# Designing a minibinder against MazF

The target is MazF (transcriptional modulator of MazE/toxin) from Clostridia.

Target sequence: MVIAEIPYADEGGGKTRPALVLSSYEHNQNRRDLVVAKISGTGVFSPWDVKISKWPEAGLMKPSKVVCDHILVVNKASARKIGHIDPGPLAEVKKKIGLLLSL

Starting binder sequence: GYYDYDDYGDYGGELLSKDEQKDAKIAARVNRRRLRREGNTKEGRDTLIAALEFFQMLLLENKKKAKKKTKESERVLKDFLKDSDRIIKALRAQ

Backbone model:
Amino acid sequence: MVIAEIPYADEGGGKTRPALVLSSYEHNQNRRDLVVAKISGTGVFSPWDVKISKWPEAGLMKPSKVVCDHILVVNKASARKIGHIDPGPLAEVKKKIGLLLSL
Amino acid sequence: GYYDYDDYGDYGGELLSKDEQKDAKIAARVNRRRLRREGNTKEGRDTLIAALEFFQMLLLENKKKAKKKTKESERVLKDFLKDSDRIIKALRAQ
């Protein structure tokens, strides 16, 4: 779990917001960018969302979900690790990414 | 719809709702636990500092945007900022 600068869709600049790193350790060591999934704090759950158990240990301030179909590329230099996601939710995220990508 | 668009910094115009106050208190308790468990390594200290600074930034952003505030919500915010400052100082002193 990291924070990174997430660009505004319609405007220049961005905001520092949480994201889950999806890209592998090897990718991240060799490239300037991270592939991440958006973190959302509330709302109606979609079939692509994964609830984050133990959200405070993940470095989050409120009950949160991984939005597995909202995938972004962010600059690694803007990213700071803030916590970890438990293996159970992480396994579910991996399953939903596989389904999203038809793997 | 399925994509309830929740900007992570959008608290809906209120400084801290009662649920958000409860969440902030839970986060503060866990952060004190993280200090004990993660504060022994540079990576652990850096990770916890990043989380605490992110929380302070979010709460201060909400304070600037909030149209509705209560005495309780202001006290919870103040206590959280003070506690997080204390923890950050302890982590940096190591």
């Amino acid at each position: 779990m990291v924070i990174a600068e997430i660009p505004y869709a319609d405007e220049g600049g961005g905001k520092t917001r949480p994201a889950l790193v999806l890209s592998s350790y090897e990718h991240n060591q060799n490239r300037r960018d991270l592939v991440v999934a958006k973190i959302s704090g509330t709302g109606v759950f979609s079939p692509w969302d994964v609830k984050i158990s133990k959200w405070p240990e993940a470095g989050l301030m409120k009950p949160s979900k991984v939005v597995c179909d909202h995938i972004l590329v962010v600059n690694k230099a803007s990213a700071r690790k803030i916590g970890h996601i438990d293996p159970g939710p992480l396994a579910e995220v991996k399953k939903k990414i596989g389904l999203l990508l038809s793997l | 719809g399925y994509y309830d668009y929740d900007d992570y910094g959008d608290y809906g115009g209120e400084l801290l709702s009662k649920d958000e106050q409860k969440d902030a208190k839970i986060a503060a308790r866990v952060n004190r636990r993280r200090l004990r468990r993660e504060g022994n390594t540079k990576e652990g200290r850096d990770t916890l500092i990043a989380a605490l600074e992110f929380f302070q930034m979010l709460l201060l952003e909400n304070k600037k945007k909030a149209k509705k505030k209560t005495k309780e919500s202001e006290r919870v915010l103040k206590d959280f900022l003070k506690d997080s400052d204390r923890i950050i100082k302890a982590l940096r002193a190591q």

None of these binders has been made or tested, so every structure and outcome here is computed rather than measured.

## Helix 2 and the N-terminal loop

The binder's Ala51, in helix 2, rests against target Ile82. Is Ala51Glu bad news for binding, compared with the reference, meaning the best design so far and for now the starting sequence?

Yes, predicted binding suffers badly, and the mutation is dropped. Glu51 touches target Gly59 and Ile82 and hydrogen bonds to the backbone of Gly83. Helix 1 gains some contacts, but binder Tyr8 loses its hydrogen bonds with target Met61 and Lys62, as does binder Arg34 with the target's Ile82 backbone. A long, charged side chain probably fits this tight spot only by disturbing the surrounding interface.

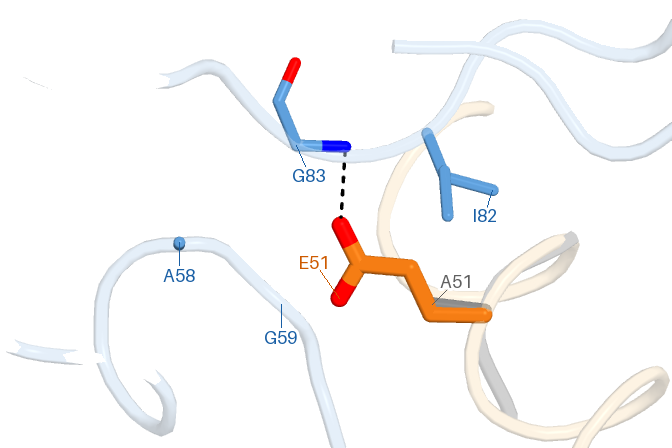
Ala51Glu, with the old side chain in gray, the new one in orange, and target Ala58, Gly59, Ile82 and Gly83 in blue. These views use one predicted model apiece and draw its polar contacts as dashes; the text counts only contacts that most of the models share.

Asp6, in the binder's N-terminal loop, has no lasting contact with the target. Does the Asp6Leu candidate bind less or more avidly than the reference?

Far less avidly, by prediction, so Asp6 stays. The candidate cannot be placed reliably on the target, which leaves no contacts to explain the result. One possibility is that a hydrophobic side chain changes how this polar loop settles.

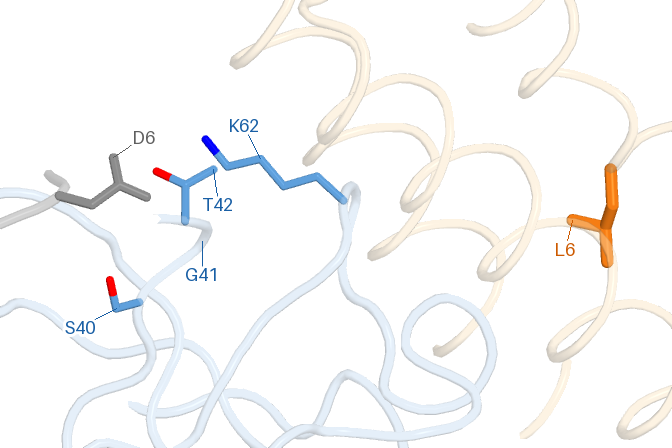
Asp6Leu, laid onto the reference's pose, with target Ser40, Gly41, Thr42 and Lys62.

Binder Tyr2 also lacks a steady partner on the target. Is the effect of Tyr2Ile on affinity enhancing, neutral or detrimental?

The computed effect is neutral, and the reference stands. Ile2 forms a hydrogen bond to target His70, but through its backbone, so the bond says little about which side chain belongs here.

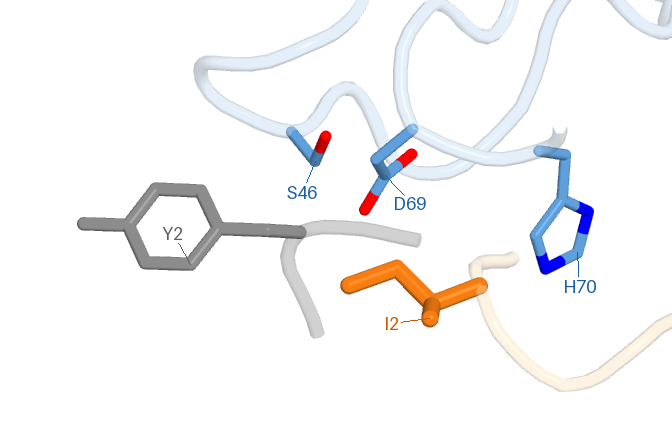
Tyr2Ile, with the old binder laid onto the new pose, beside target Ser46, Asp69 and His70.

In helix 2, binder Ile49 only grazes target Arg80. Would Ile49Val disrupt binding?

No, predicted binding looks undisturbed, though with no gain the mutation is not kept. Val49 grazes the same arginine. Elsewhere, binder Tyr5 meets target His70, and binder Arg92 comes near the similarly charged target Arg80. Removing one carbon probably matters little at the edge of the interface.

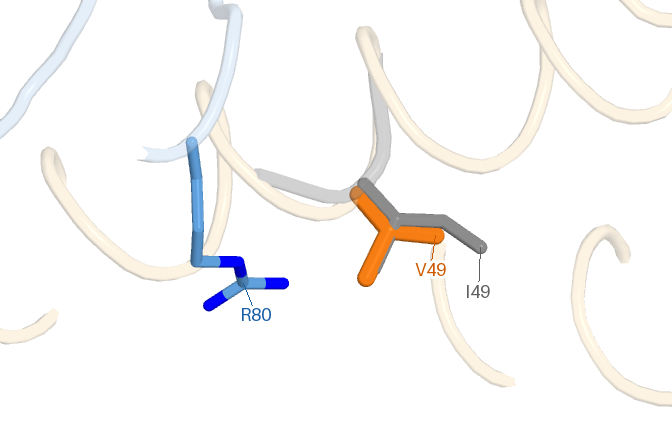
Ile49Val beside target Arg80.

## Helices 1 and 2 along the target's Trp55 to Pro63 stretch

Binder Asp23, in helix 1, lies against target Trp55, Lys62 and Pro63. Would you expect Asp23Val to destabilise the complex?

Yes, the modelled complex is less stable, and the candidate is set aside. Val23 touches the same residues, and binder Asp6 picks up target Arg17, so lost packing is not the explanation. Aspartate's negative charge may be useful near target Lys62, even though no salt bridge is seen.

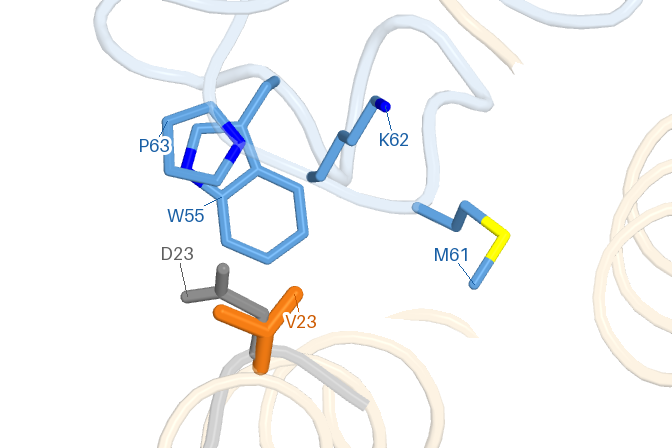
Asp23Val among target Trp55, Met61, Lys62 and Pro63.

Binder Ala51 offers target Ile82 just a methyl group. Is adding a hydroxyl, with Ala51Ser, bad news for binding?

No, the prediction is about the same, and alanine is retained. Ser51 keeps the contact with Ile82 and hydrogen bonds to the backbone of target Gly59. Taken with the glutamate result, this suggests that the site accepts some polarity if the side chain stays small and uncharged.

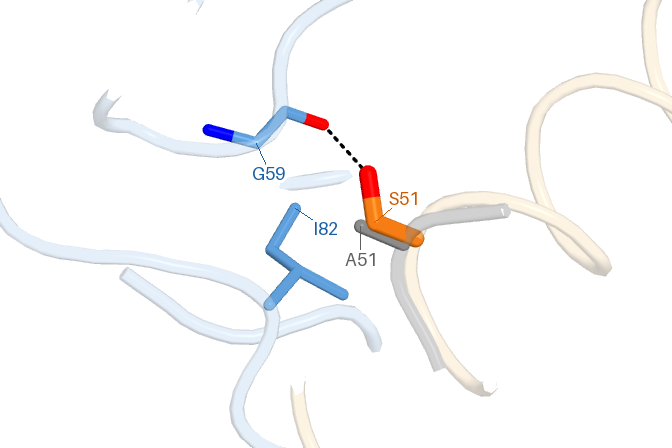
Ala51Ser with target Gly59 and Ile82.

Asp23Met puts a long, flexible side chain where the binder's aspartate meets target Trp55, Lys62 and Pro63. Does this candidate bind less or more avidly than the reference?

It is predicted to bind less avidly and is dropped. Met23 preserves those contacts, while binder Arg92 approaches the positive target Arg80. Methionine and valine differ in shape yet both fall short, which points to the missing carboxylate as a likely cause.

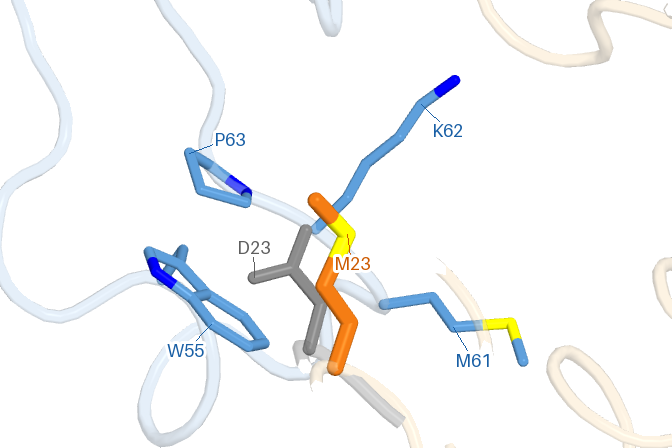
Asp23Met among target Trp55, Met61, Lys62 and Pro63.

Asp23Tyr brings an aromatic ring to that same binder position, facing target Trp55, Lys62 and Pro63. Would you class its effect as enhancing, neutral or detrimental?

It is detrimental to predicted affinity, so Asp23 remains. Tyr23 holds on to target Trp55 alone. Binder Asp6, Asp7 and Glu20 gain contacts, but binder Ile26 leaves Trp55, and binder Tyr8 loses its hydrogen bonds with target Met61 and Lys62. The ring may displace its neighbours in addition to removing the charge.

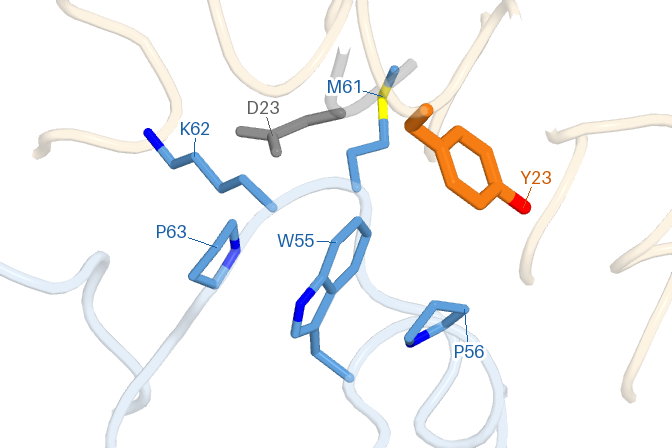
Asp23Tyr with target Trp55, Pro56, Met61, Lys62 and Pro63.

## The binder's N-terminal loop

Binder Asp4 has no settled contact with the target. Would Asp4Thr disrupt binding?

No, computed binding hardly moves, and the reference is unchanged. Thr4 makes backbone-to-backbone hydrogen bonds with target Pro7 and Ala9, touches target Tyr8 and hydrogen bonds to target His70. Binder Tyr3 also reaches Ala9. The cost of ordering a flexible chain end may cancel what these contacts offer.

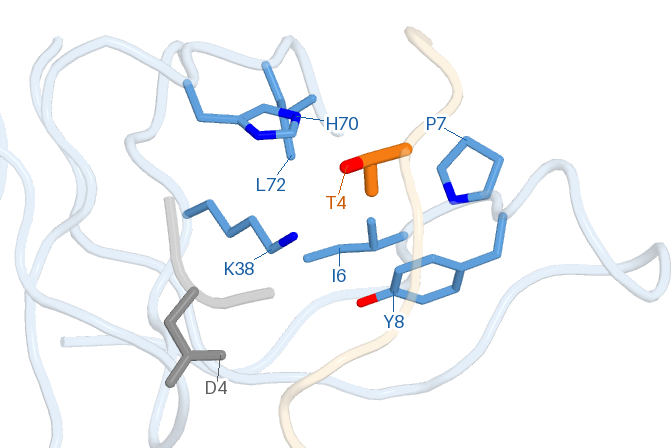
Asp4Thr, with the old binder laid onto the new pose, near target Pro7, Tyr8, Lys38 and His70.

Binder Asp7 likewise has no consistent partner. Would you expect Asp7Glu, which carries the same charge further out, to destabilise the complex?

No, predicted stability stays about the same, and the mutation is left behind. Glu7 hydrogen bonds to target Ser40 and, through its backbone, to target Lys62, while binder Arg92 sits near the like charge of target Arg80. The new bonds may simply replace bonds to water.

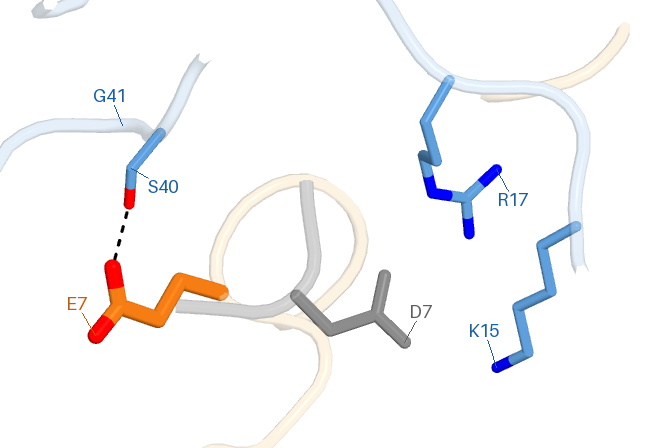
Asp7Glu with target Lys15, Arg17, Ser40 and Gly41.

Tyr2Gln exchanges a binder ring that has no firm hold on the target for a polar amide. Is that bad news for binding?

No, it is neutral news in the prediction, and Tyr2 stays. Gln2 just brushes target Lys38, binder Tyr8 adds a contact with target Arg17, and binder Arg92 again nears target Arg80. With isoleucine and glutamine both tolerated, position 2 seems to contribute little.

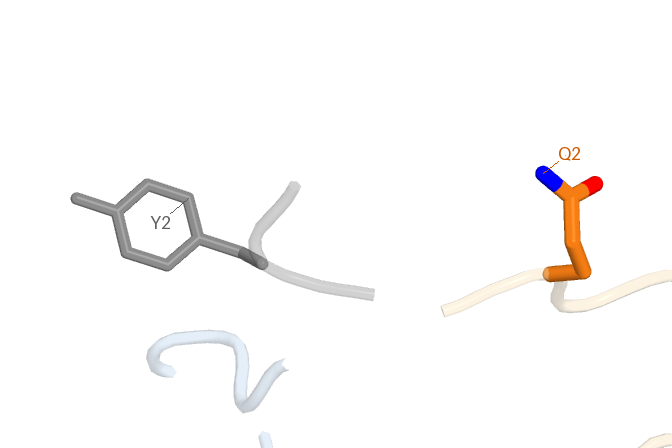
Tyr2Gln, with the old binder laid onto the new pose and no target residue close enough to draw.

Asp6Asn removes the charge from binder Asp6, which has no stable target contact, while keeping its shape. Does the candidate bind less or more avidly?

About equally avidly, as modelled, so the reference holds. Asn6 lightly touches target Lys38 and Ser40, and binder Asp7 gains a contact with target Tyr8 and a salt bridge to target Lys15. Since asparagine is tolerated and leucine is not, polarity probably matters more here than charge.

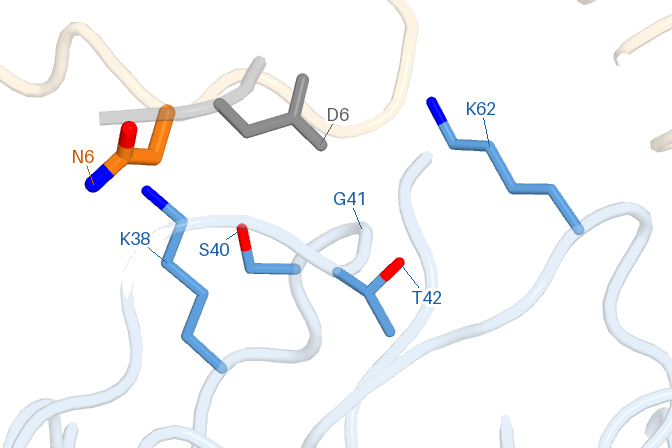
Asp6Asn near target Lys38, Ser40, Gly41, Thr42 and Lys62.

## The target-facing side of helix 1

Binder Ala27 only just reaches target Trp55 and Pro56. Is Ala27Val enhancing, neutral or detrimental?

It enhances predicted affinity, and this candidate becomes the reference. Val27 nestles against target Trp55 and Met61, and binder Phe54 gains a contact with target Ile82. The two extra methyl groups probably fill hydrophobic space that alanine leaves open.

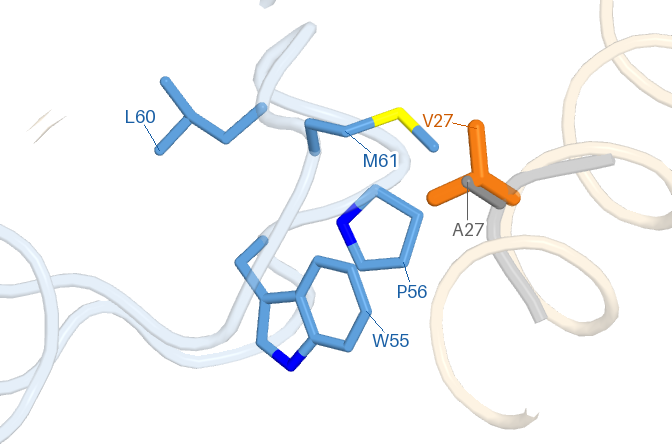
Ala27Val with target Trp55, Pro56, Leu60 and Met61.

Further along the helix, binder Arg34 hydrogen bonds to the backbone of target Ile82. Would Arg34Tyr disrupt binding?

Yes, predicted binding is severely disrupted, and Arg34 is retained. No dependable arrangement of the complex emerges, so there are no new contacts to inspect. Arginine's reach and hydrogen bond donors may anchor the helix to the target's strand in a way that a rigid ring cannot.

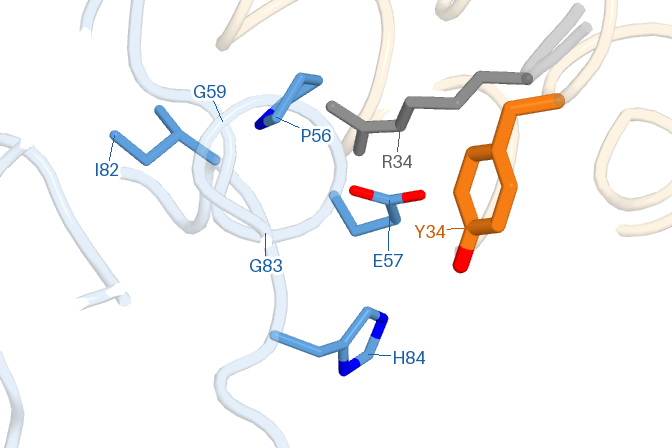
Arg34Tyr with target Pro56, Glu57, Gly59, Ile82, Gly83 and His84.

## The loop beside target Lys38

Binder Tyr5 makes only glancing contact with target Lys38. Would you expect Tyr5Glu to destabilise the complex?

No, modelled stability is much the same, and the mutation is not adopted. Glu5 skims target Tyr8 and Lys38 without forming a salt bridge. An opposite charge nearby is apparently not enough to help at such a loose contact.

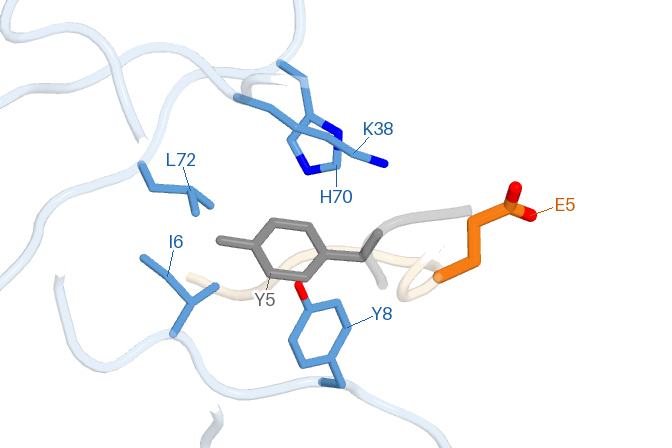
Tyr5Glu near target Ile6, Tyr8, Lys38, His70 and Leu72.

## The middle of helix 2

Binder Glu53 forms a salt bridge with target Arg80. Is reversing its charge with Glu53Lys bad news for binding?

No, predicted binding is about level, and the reference keeps Glu53. Lys53 has no lasting target contact, and binder Ala50 also parts from Arg80. The bridge probably adds little, perhaps because water competes for both charges and lysine can turn away.

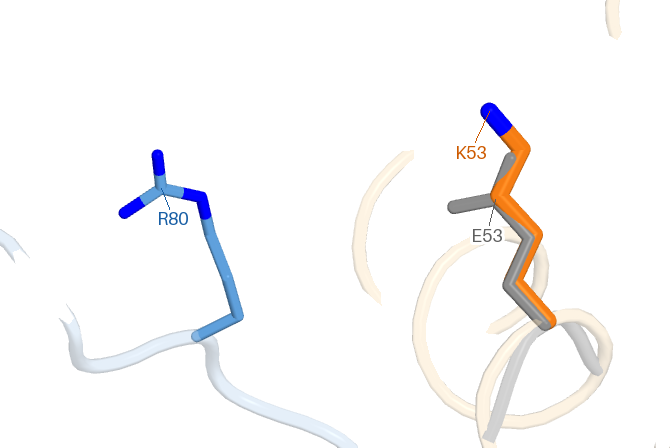
Glu53Lys beside target Arg80.

Binder Phe55 lies against the target loop formed by Gly59, Leu60 and Met61. Does the Phe55Gln candidate bind less or more avidly than the reference?

More avidly, by prediction, so Gln55 joins Val27 in a new reference. Gln55 still touches target Met61 and now hydrogen bonds to the backbone of target Gly59. Binder Ile26 gains a contact with target Pro56, while binder Lys65 comes near the positive target Arg17. The amide probably satisfies a backbone group that the ring could only cover.

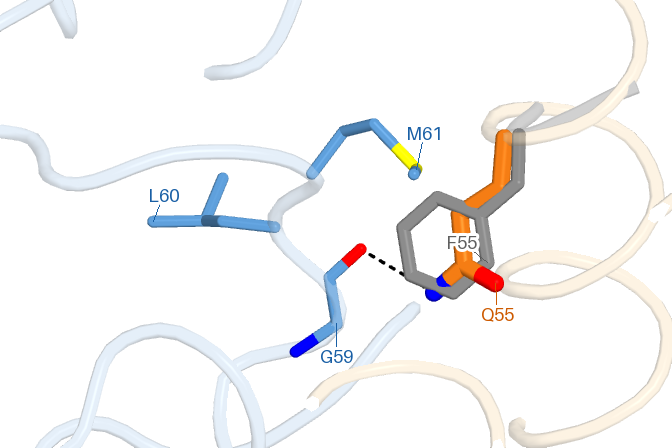
Phe55Gln with target Gly59, Leu60 and Met61.

Next door, binder Phe54 sits against target Ile3, Pro18 and Ile82. How would you class Phe54Arg: enhancing, neutral or detrimental?

The computed effect is detrimental, and Phe54 stays. Arg54 forms a salt bridge with target Glu5 and touches Arg17 and Pro18, but gives up both isoleucines. The binder's loop changes too: Asp7 gains a backbone hydrogen bond to target Lys62 but loses its bridge to Lys15, while binder Asp6 and Tyr8 lose contacts with target Lys38 and Ile39, respectively. The new charge pair apparently cannot repay the lost hydrophobic packing and loop contacts.

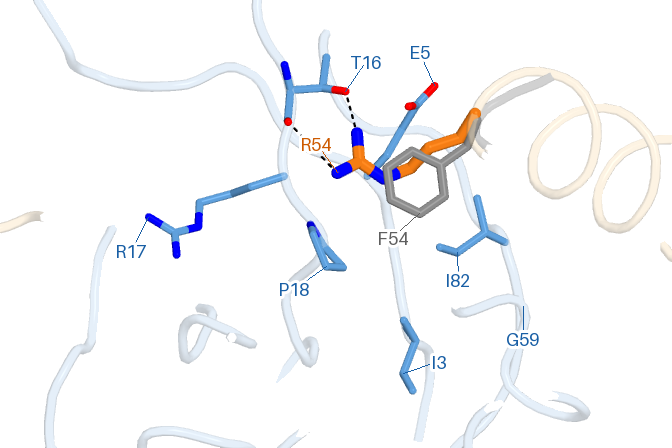
Phe54Arg with target Ile3, Glu5, Arg17, Pro18 and Ile82.

Binder Ala50 leans on target Arg80. Would Ala50Thr disrupt binding?

No, binding looks undisturbed in the prediction, and the reference stands. Thr50 touches target Ile3, Arg80 and Ile82 and hydrogen bonds to Arg80, but binder Glu53 loses its salt bridge to that arginine. Because that bridge already appears dispensable, the contacts do not fully explain the lack of gain.

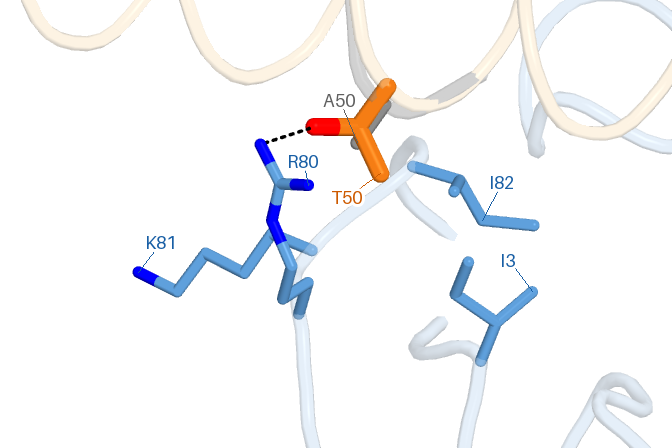
Ala50Thr with target Ile3, Arg80, Lys81 and Ile82.

## The whole interface

The best design carries Ala27Val and Phe55Gln. It is predicted to bind far better than the starting design, with a confidently modelled interface.

Final binder sequence: GYYDYDDYGDYGGELLSKDEQKDAKIVARVNRRRLRREGNTKEGRDTLIAALEFQQMLLLENKKKAKKKTKESERVLKDFLKDSDRIIKALRAQ

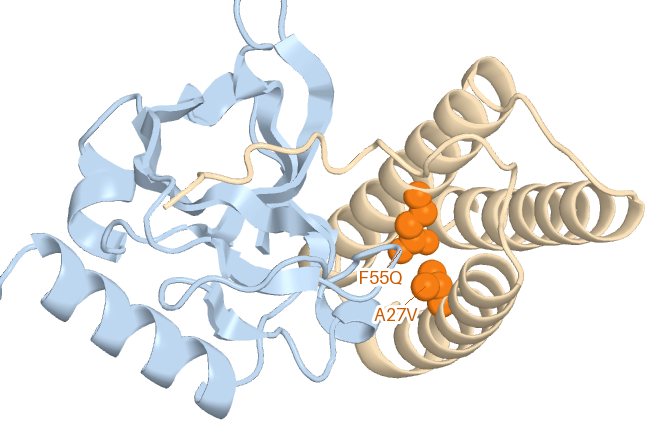
The final complex, with the target in pale blue, the binder in pale orange and the side chains that differ from the start as orange spheres.

The predictions favor hydrophobic side chains where MazF offers hydrophobic ones: valine at binder position 27 against target Trp55 and Met61, and phenylalanine at 54 against target Ile3, Pro18 and Ile82. They also favor hydrogen bonds to the target's backbone, from binder Gln55 to Gly59 and from binder Arg34 to Ile82. Binder position 23 does best with aspartate among the residues tried, 51 with a small residue such as alanine or serine, and 6 with a polar one.

Binder Tyr8 is never mutated, but its broad contacts, including target Pro18, Ile39, Met61 and Lys62, suggest that it is worth preserving. The mutations tried at binder positions 2, 4, 5, 7, 49, 50 and 53 leave predicted binding about the same, even when they add contacts.

On the binder, the predictions argue against glutamate at 51, leucine at 6, tyrosine at 34, arginine at 54, and hydrophobic or aromatic replacements for Asp23.